# Fitting a nanobody to the ATP synthase epsilon chain

The surface this nanobody covers on its target, the ATP synthase epsilon chain from Verrucomicrobiota, is largely helical, with strands and loops along one side. Acidic side chains lie among patches of alanine, leucine and isoleucine.

Target sequence: MPLSLEIITPEGVAWSGKDIDSVVMPARDGEIEILPGHIPLITMLNAGRIGIKKGADEEDLAIDKGYARCMGDVVSVLTEAAIEVENIDYAAAEDAKNEALKAIEQAKLNRNLDEIEIERLEAIARFSIAQLLAKGKK

Starting nanobody: QVQLQESGGGLVQAGGSLRLSCAASGSISDGDAMTWYRQAPGKQREWVATMIGWRIASYASSVEGRFTLSRDNAKNTVYLQMNSLKPEDTAVYYCNLQTRIRQYWGQGTQVTVSS

The predicted pose of the binder on its target:
Amino acid sequence: MPLSLEIITPEGVAWSGKDIDSVVMPARDGEIEILPGHIPLITMLNAGRIGIKKGADEEDLAIDKGYARCMGDVVSVLTEAAIEVENIDYAAAEDAKNEALKAIEQAKLNRNLDEIEIERLEAIARFSIAQLLAKGKK
Amino acid sequence: QVQLQESGGGLVQAGGSLRLSCAASGSISDGDAMTWYRQAPGKQREWVATMIGWRIASYASSVEGRFTLSRDNAKNTVYLQMNSLKPEDTAVYYCNLQTRIRQYWGQGTQVTVSS
Repeated sequence: MPLSLEIITPEGVAWSGKDIDSVVMPARDGEIEILPGHIPLITMLNAGRIGIKKGADEEDLAIDKGYARCMGDVVSVLTEAAIEVENIDYAAAEDAKNEALKAIEQAKLNRNLDEIEIERLEAIARFSIAQLLAKGKK
Repeated sequence: QVQLQESGGGLVQAGGSLRLSCAASGSISDGDAMTWYRQAPGKQREWVATMIGWRIASYASSVEGRFTLSRDNAKNTVYLQMNSLKPEDTAVYYCNLQTRIRQYWGQGTQVTVSS
């Protein structure tokens, strides 16, 4: 039986598909590949790349941290953010990374940003880095 | 799906002011980043200013002190107030919105600053 995959963010379903041959994910202890017939698995995911193979087609997404559940050839990914690599403007992602990192540095030195605002900046920076790495890797 | 529409461009004399708008067809989240870029004929796209989150703004050195970002959540719109305009500011201005799911681009608005 081929796999099905659903990638879910707080804003909704970012990606969904059936008849998938394999899914590569950035698990905590290293990159893993899920094939049909894989045993039940729950794992934490690092920010990084998800690779999807369907026949001759390959798709990649950049994701933020999250977790994955694999059961009965169904893969569910819950992540804070996910973007298809084909939709990434690389220079814009680098600009977002740079500006988020600068804002974090300024907040540490002389700004009165609260912890929630710093967490938002850190999430933007982390996800921007994931986008850059996903587009630059195979 | 979000669509972006820039407006507010036009012809203005050096030293004048314009306010650009980038209106989104859907809500802009506190976790989104909105960036203005500009591109003059024959030049590479240049980063101008970024609003990260609700109220954190950063500017290119060439526009700092002259340009100001602001946001109107009720209208799902981000503004770029451009003061003390120079002929060097002449370009097509684009907005880019980075959400947690996708990057979006507007079609651009022309700003022309005459000497």

All structures and binding changes described here are computed, not measured. Residues are numbered sequentially along each chain, without an antibody numbering scheme. Each mutant is made from, and compared with, the best design so far.

## Mutant 1

Problem: Is S29T with Q103E deleterious to binding of the target?

Solution: Yes, it is predicted to be severely deleterious, and the starting design stays. Binder Gln103, in CDR3, rests against target Ile88 and Asp89 and hydrogen bonds to Gln131 and the Asp89 backbone, while binder Ser29 only grazes target Glu11. The mutant cannot be placed reliably. A glutamate beside target Asp89 may be repelled, though neither substitution is tested alone.

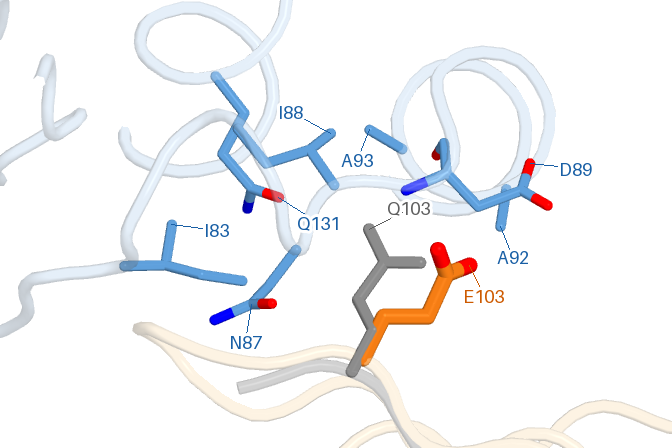
Q103E is overlaid on the earlier pose near target Asp89 and Gln131, with the old side chain gray, the new one orange and target residues blue. Here and below, any dashes link polar atoms that lie close in one sampled model; only those that persist from model to model count as bonds in the text.

## Mutant 2

Problem: Do G31L and T50Y damage the interface?

Solution: Yes, predicted binding suffers greatly, and both are dropped. Binder Gly31 lies just within reach of target Ile124, and binder Thr50 sits against target Glu99. The larger replacements may not fit, but the mutant has no dependable pose to confirm this.

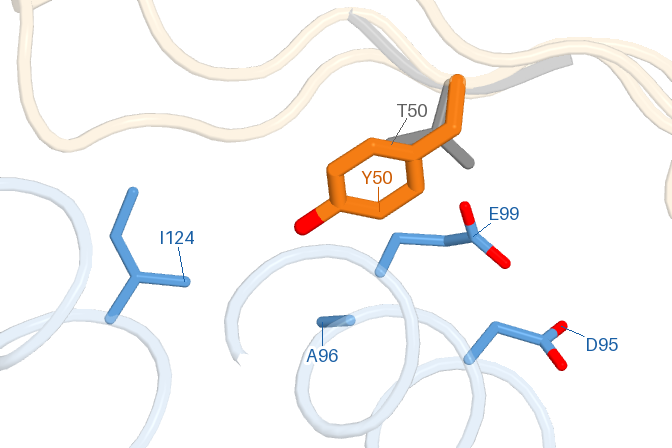
T50Y is shown with target Asp95, Ala96, Glu99 and Ile124.

## Mutant 3

Problem: Is binding lost with R100W and R102Q?

Solution: Yes, modelled binding declines sharply, so the starting design stands. Binder Arg100 lies against target Glu11 and Ala81 and pairs its backbone with that of Ala82, while binder Arg102 meets target Asn87. The mutant's position is uncertain. Removing positive charge from CDR3 plausibly suits this acidic surface poorly.

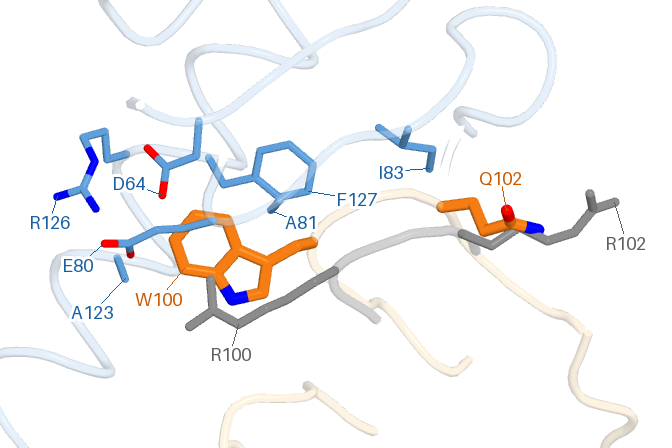
R100W and R102Q are overlaid on the earlier pose near target Glu80, Ala81 and Ile83.

## Mutant 4

Problem: Do I52L, G53T, I56T and Q103Y together weaken or strengthen the association?

Solution: They are predicted to strengthen it, and all are carried forward. In CDR2, binder Leu52 keeps the packing on target Glu99, Ala100 and Leu121 and adds Ile124. Binder Thr53 and Thr56 offer hydroxyls that glycine and isoleucine lack, and hydrogen bond to target Glu117. Binder Arg55 moves its salt bridge from that glutamate to target Asp114.

Binder Tyr103 gives up the hydrogen bond to the target's Asp89 backbone, but keeps the one to Gln131 and extends its packing to Ile83 and Ala92. Broader nonpolar contact and the new polar bonds may both contribute.

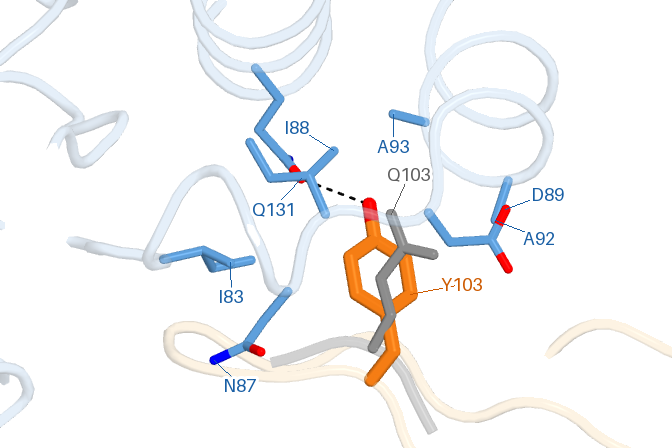
Q103Y is shown with target Ile83, Ile88, Asp89, Ala92 and Gln131.

## Mutant 5

Problem: What happens to binding with T56N and I101V?

Solution: It is expected to stay put, and neither is kept. Binder Asn56 loses threonine's hydrogen bond to target Glu117 and only brushes Leu121. The shorter binder Val101 holds target Thr9 but loses Ala14. These lost contacts appear dispensable.

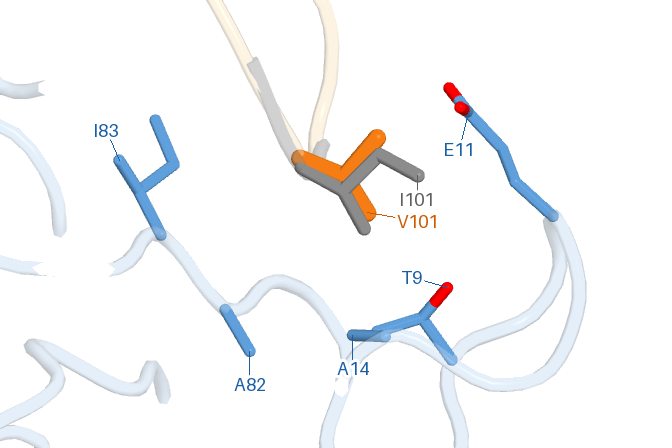
I101V is shown with target Thr9, Glu11 and Ala14.

## Mutant 6

Problem: Is D30K with I101W deleterious to binding?

Solution: Yes, the pair is computed to be deleterious and is discarded. Binder Lys30 turns a salt bridge with target Arg120 into a meeting of like charges. Binder Trp101 contacts target Glu11 in place of Thr9 and Ala14, and binder Arg100 stops packing on that glutamate. Repulsion, bulk or both could be responsible.

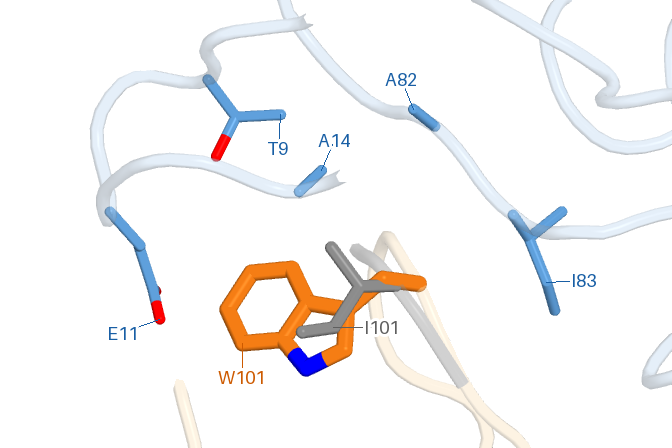
I101W is shown with target Thr9, Glu11 and Ala14.

## Mutant 7

Problem: Can you tell whether L52R, T53L, R100Q and I101N damage the interface?

Solution: Predicted binding suffers heavily, and none is retained. In the best design so far, binder Leu52 and Ile101 provide nonpolar packing, binder Thr53 hydrogen bonds to target Glu117, and binder Arg100 forms a salt bridge with target Glu80. Each substitution removes the chemistry behind one of these roles, but with no trustworthy model of the complex the blame cannot be divided.

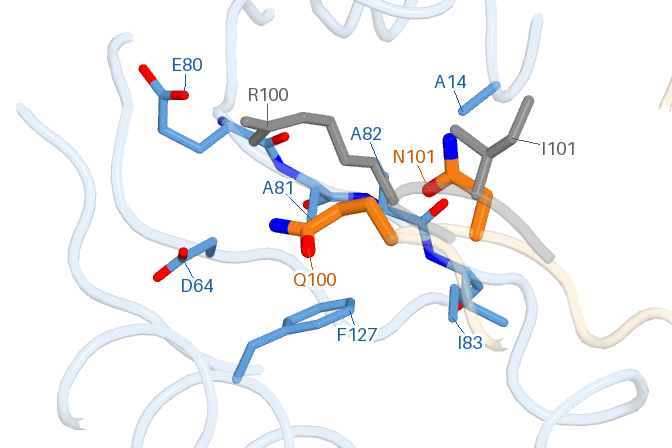
R100Q and I101N are overlaid on the earlier pose near target Ala14, Glu80 and Ala82.

## Mutant 8

Problem: Is binding lost with S29A and Y59L?

Solution: No, it is preserved in the prediction, and the best design so far is unchanged. Before and after, binder position 29 merely skims target Glu11, and binder position 59 skims target Lys102. Little seems to depend on either contact.

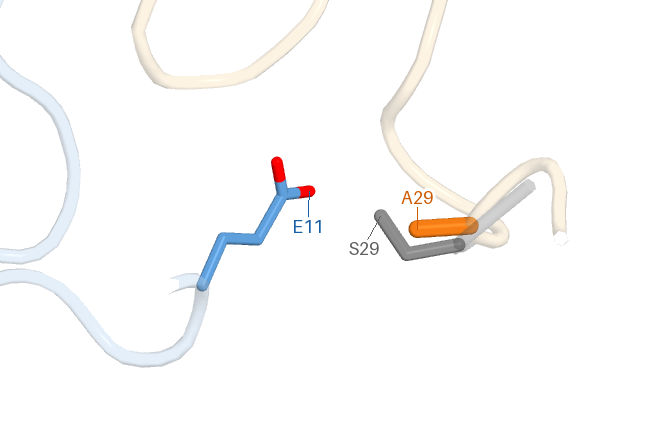
S29A is shown with target Glu11.

## Mutant 9

Problem: Do D30K and Y59S weaken or strengthen the association?

Solution: As modelled they do neither, and they are not adopted. Binder position 30 loses its salt bridge with target Arg120, and binder position 59 its faint contact with target Lys102. Since D30K is tolerated here, I101W becomes the likelier cause of the decline in mutant 6.

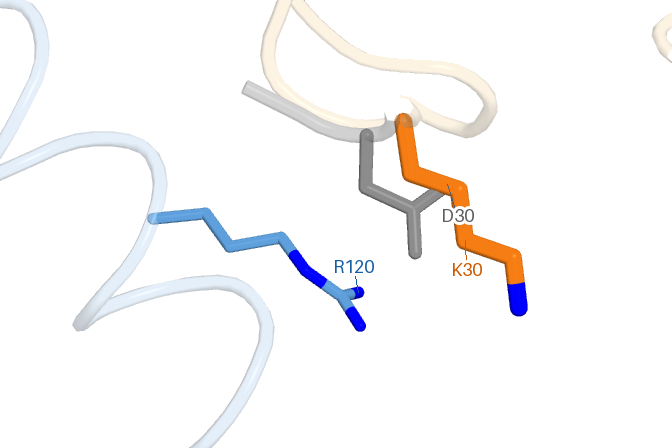
D30K is shown with target Arg120.

## Mutant 10

Problem: What happens to binding with W54E and S58R?

Solution: It is predicted to go up, and both are carried forward. Where binder Ser58 hydrogen bonds to target Glu99, the longer, charged arginine forms a salt bridge. It also lies along target Lys102 and Ala103 and hydrogen bonds to Gln106. Binder position 54 hardly meets target Arg120 in either form, so the contacts point to S58R, although it is not tested alone.

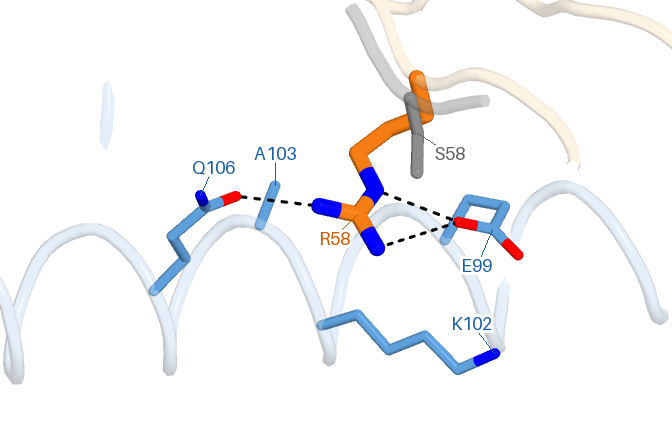
S58R is shown with target Glu99, Lys102, Ala103 and Gln106.

## Mutant 11

Problem: Is S29T with Y103H deleterious to binding?

Solution: Yes, strongly so in the prediction, and both are rejected. No convincing pose emerges. Histidine is smaller and more polar than binder Tyr103, and may fail to cover target Ile83, Ile88 and Ala92 while reaching Gln131. However, S29T also appears in mutant 1 and could contribute to both losses.

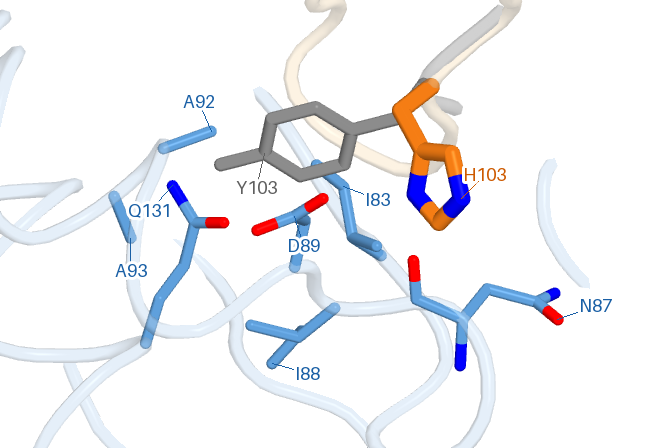
Y103H is overlaid on the earlier pose near target Ile83, Ile88, Ala92 and Gln131.

## Mutant 12

Problem: Do I101F and Y103V damage the interface?

Solution: Yes, computed binding suffers, and neither is kept. Binder Val103 loses tyrosine's packing and its hydrogen bond to target Gln131, leaving only glancing contacts. Binder Phe101 trades target Ala14 for Glu11, while binder Arg100 loses its backbone hydrogen bond to that glutamate. CDR3 may now have too little side chain at 103 and too much at 101.

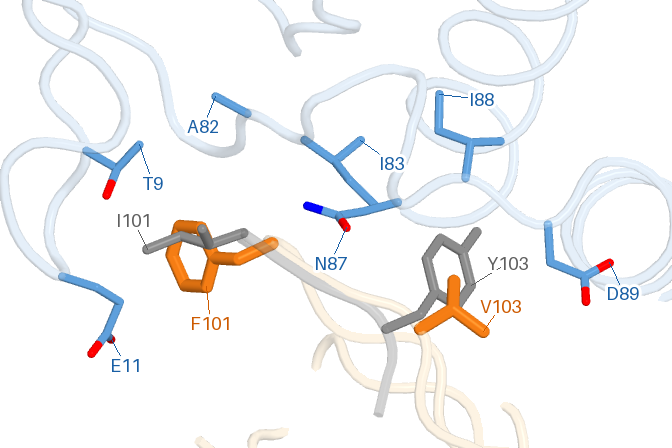
I101F and Y103V are shown with target Thr9, Glu11, Ile83 and Asp89.

## Mutant 13

Problem: Is binding lost with G31S and A33V?

Solution: No, predicted binding improves, and both are carried forward. In CDR1, binder Val33 reaches target Ile124, whereas alanine makes no lasting contact. This added hydrophobic packing is a plausible cause. Binder position 31 has no steady partner as glycine or serine, though it could influence the loop's shape.

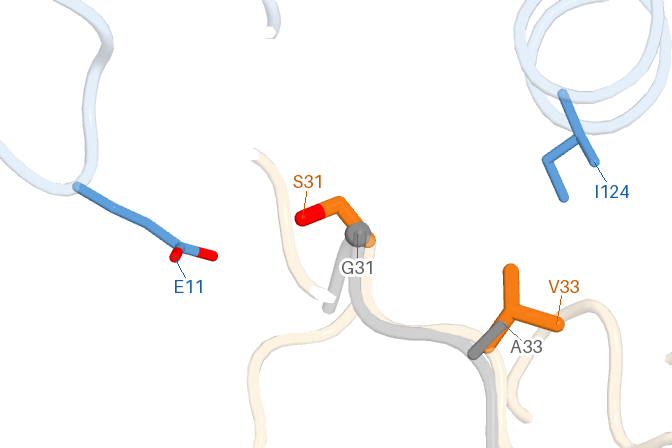
A33V and G31S are shown with target Glu11 and Ile124.

## Mutant 14

Problem: Do L52E and R58A weaken or strengthen the association?

Solution: They are expected to weaken it greatly and are set aside. The mutant has no reliable placement. Glutamate at binder position 52 would bring a negative charge next to target Glu99 and the nonpolar Leu121 and Ile124. Alanine cannot supply binder Arg58's salt bridge or reach, so both substitutions may hurt.

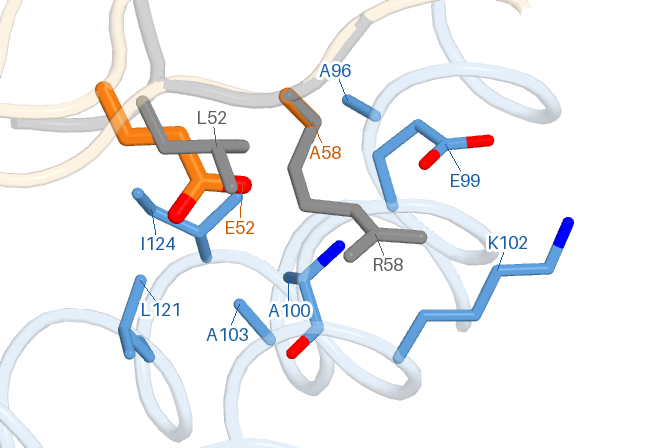
L52E and R58A are overlaid on the earlier pose near target Glu99, Lys102, Leu121 and Ile124.

## Mutant 15

Problem: What happens to binding with S29N and R102K?

Solution: Modelled binding stays about level, and neither is adopted. Binder Asn29 gains a hydrogen bond to target Glu11, perhaps worth little where water competes for it. Binder Lys102 retains arginine's positive charge and its slight contact with target Ile83.

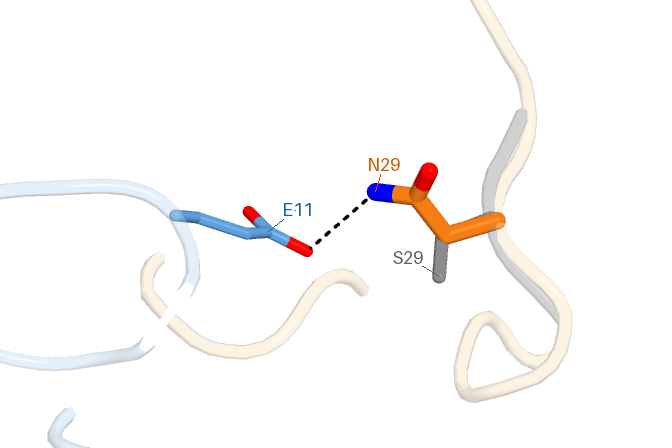
S29N is shown with target Glu11.

## Mutant 16

Problem: Is L52Y with R102Q deleterious to binding?

Solution: Yes, the predicted loss is large, and both are dropped. The contacts do not readily explain its size. Binder Tyr52 keeps leucine's partners and adds hydrogen bonds to the backbone of target Ala96 and Ala100, while binder Gln102 settles against target Asn87. Elsewhere, binder Thr99 and Trp105 lose hydrogen bonds to target Glu11 and Asp89, respectively. The larger ring may shift the nanobody, or the charge lost at 102 may matter, as is also possible in mutant 3.

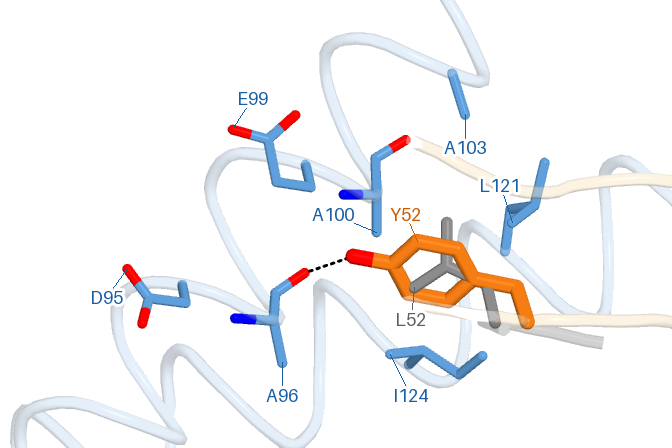
L52Y is shown with target Ala96, Glu99, Ala100, Leu121 and Ile124.

## Mutant 17

Problem: Can you tell whether V33I and T56I damage the interface?

Solution: Binding is expected to hold, and the best design so far stays. Binder Ile33 meets target Ile124 as valine does. Binder Ile56 replaces a hydrogen bond to target Glu117 with packing, and binder Arg55 gains a salt bridge to that glutamate, which may compensate.

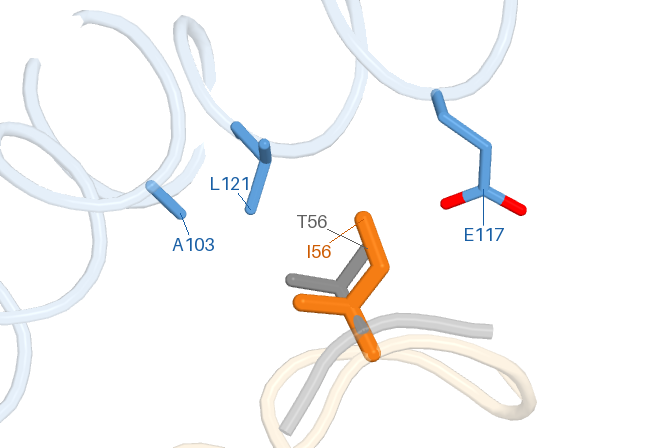
T56I is shown with target Ala103, Glu117 and Leu121.

## Mutant 18

Problem: Is binding lost with D32E and R55L?

Solution: No, computed binding is preserved, though neither is kept. Binder Glu32, like aspartate, leaves a negative charge near target Glu11. Binder Leu55 gives up the salt bridge with target Asp114 and leans on Glu117 instead, suggesting that the bridge is not essential.

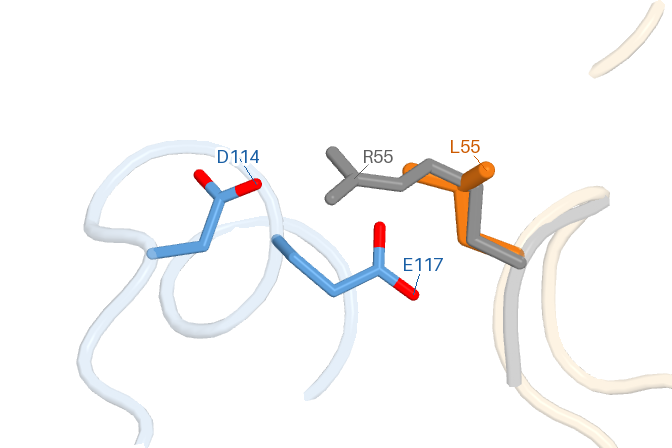
R55L is shown with target Asp114 and Glu117.

## What this target wants from a binder

The best design overall is mutant 13, which carries G31S, A33V, I52L, G53T, W54E, I56T, S58R and Q103Y. It is predicted to bind far better than the starting nanobody, and its interface is modelled with confidence.

Final nanobody: QVQLQESGGGLVQAGGSLRLSCAASGSISDSDVMTWYRQAPGKQREWVATMLTERTARYASSVEGRFTLSRDNAKNTVYLQMNSLKPEDTAVYYCNLQTRIRYYWGQGTQVTVSS

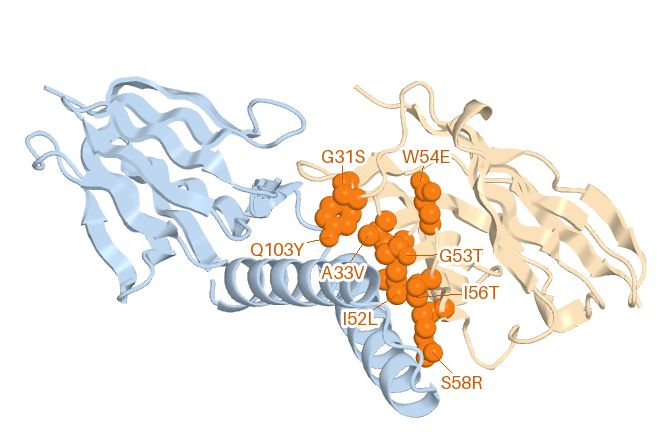
The whole final complex is shown with the target pale blue, the binder pale orange and side chains that differ from the start as orange spheres.

Against the target's helices, the predictions favor medium-sized aliphatic side chains: leucine at binder position 52, on target Ala100, Leu121 and Ile124, and valine or isoleucine at binder position 33. Nearby they favor partners for acidic residues, with binder Arg58 at target Glu99 and binder Thr53 at target Glu117.

In the binder's CDR3, they favor arginine at 100 beside target Glu80, isoleucine or valine at 101 against target Thr9, and a positive residue at 102. Tyrosine suits binder position 103, where it covers target Ile83, Ile88 and Ala92 while hydrogen bonding to Gln131. The binder's framework residues Tyr37, Arg45, Trp47 and Trp105 engage the target's acidic stretch of Asp89, Asp95 and Glu99, but are never varied. Binder positions 30, 55, 56 and 59 appear more forgiving.

Because substitutions are always tested in combination, each preference is an inference. With that caution, the predictions argue against charged or aromatic residues at binder position 52, large rings at 101, bulk added at 31 and 50 together, loss of positive charge in CDR3, and small or acidic residues at 103.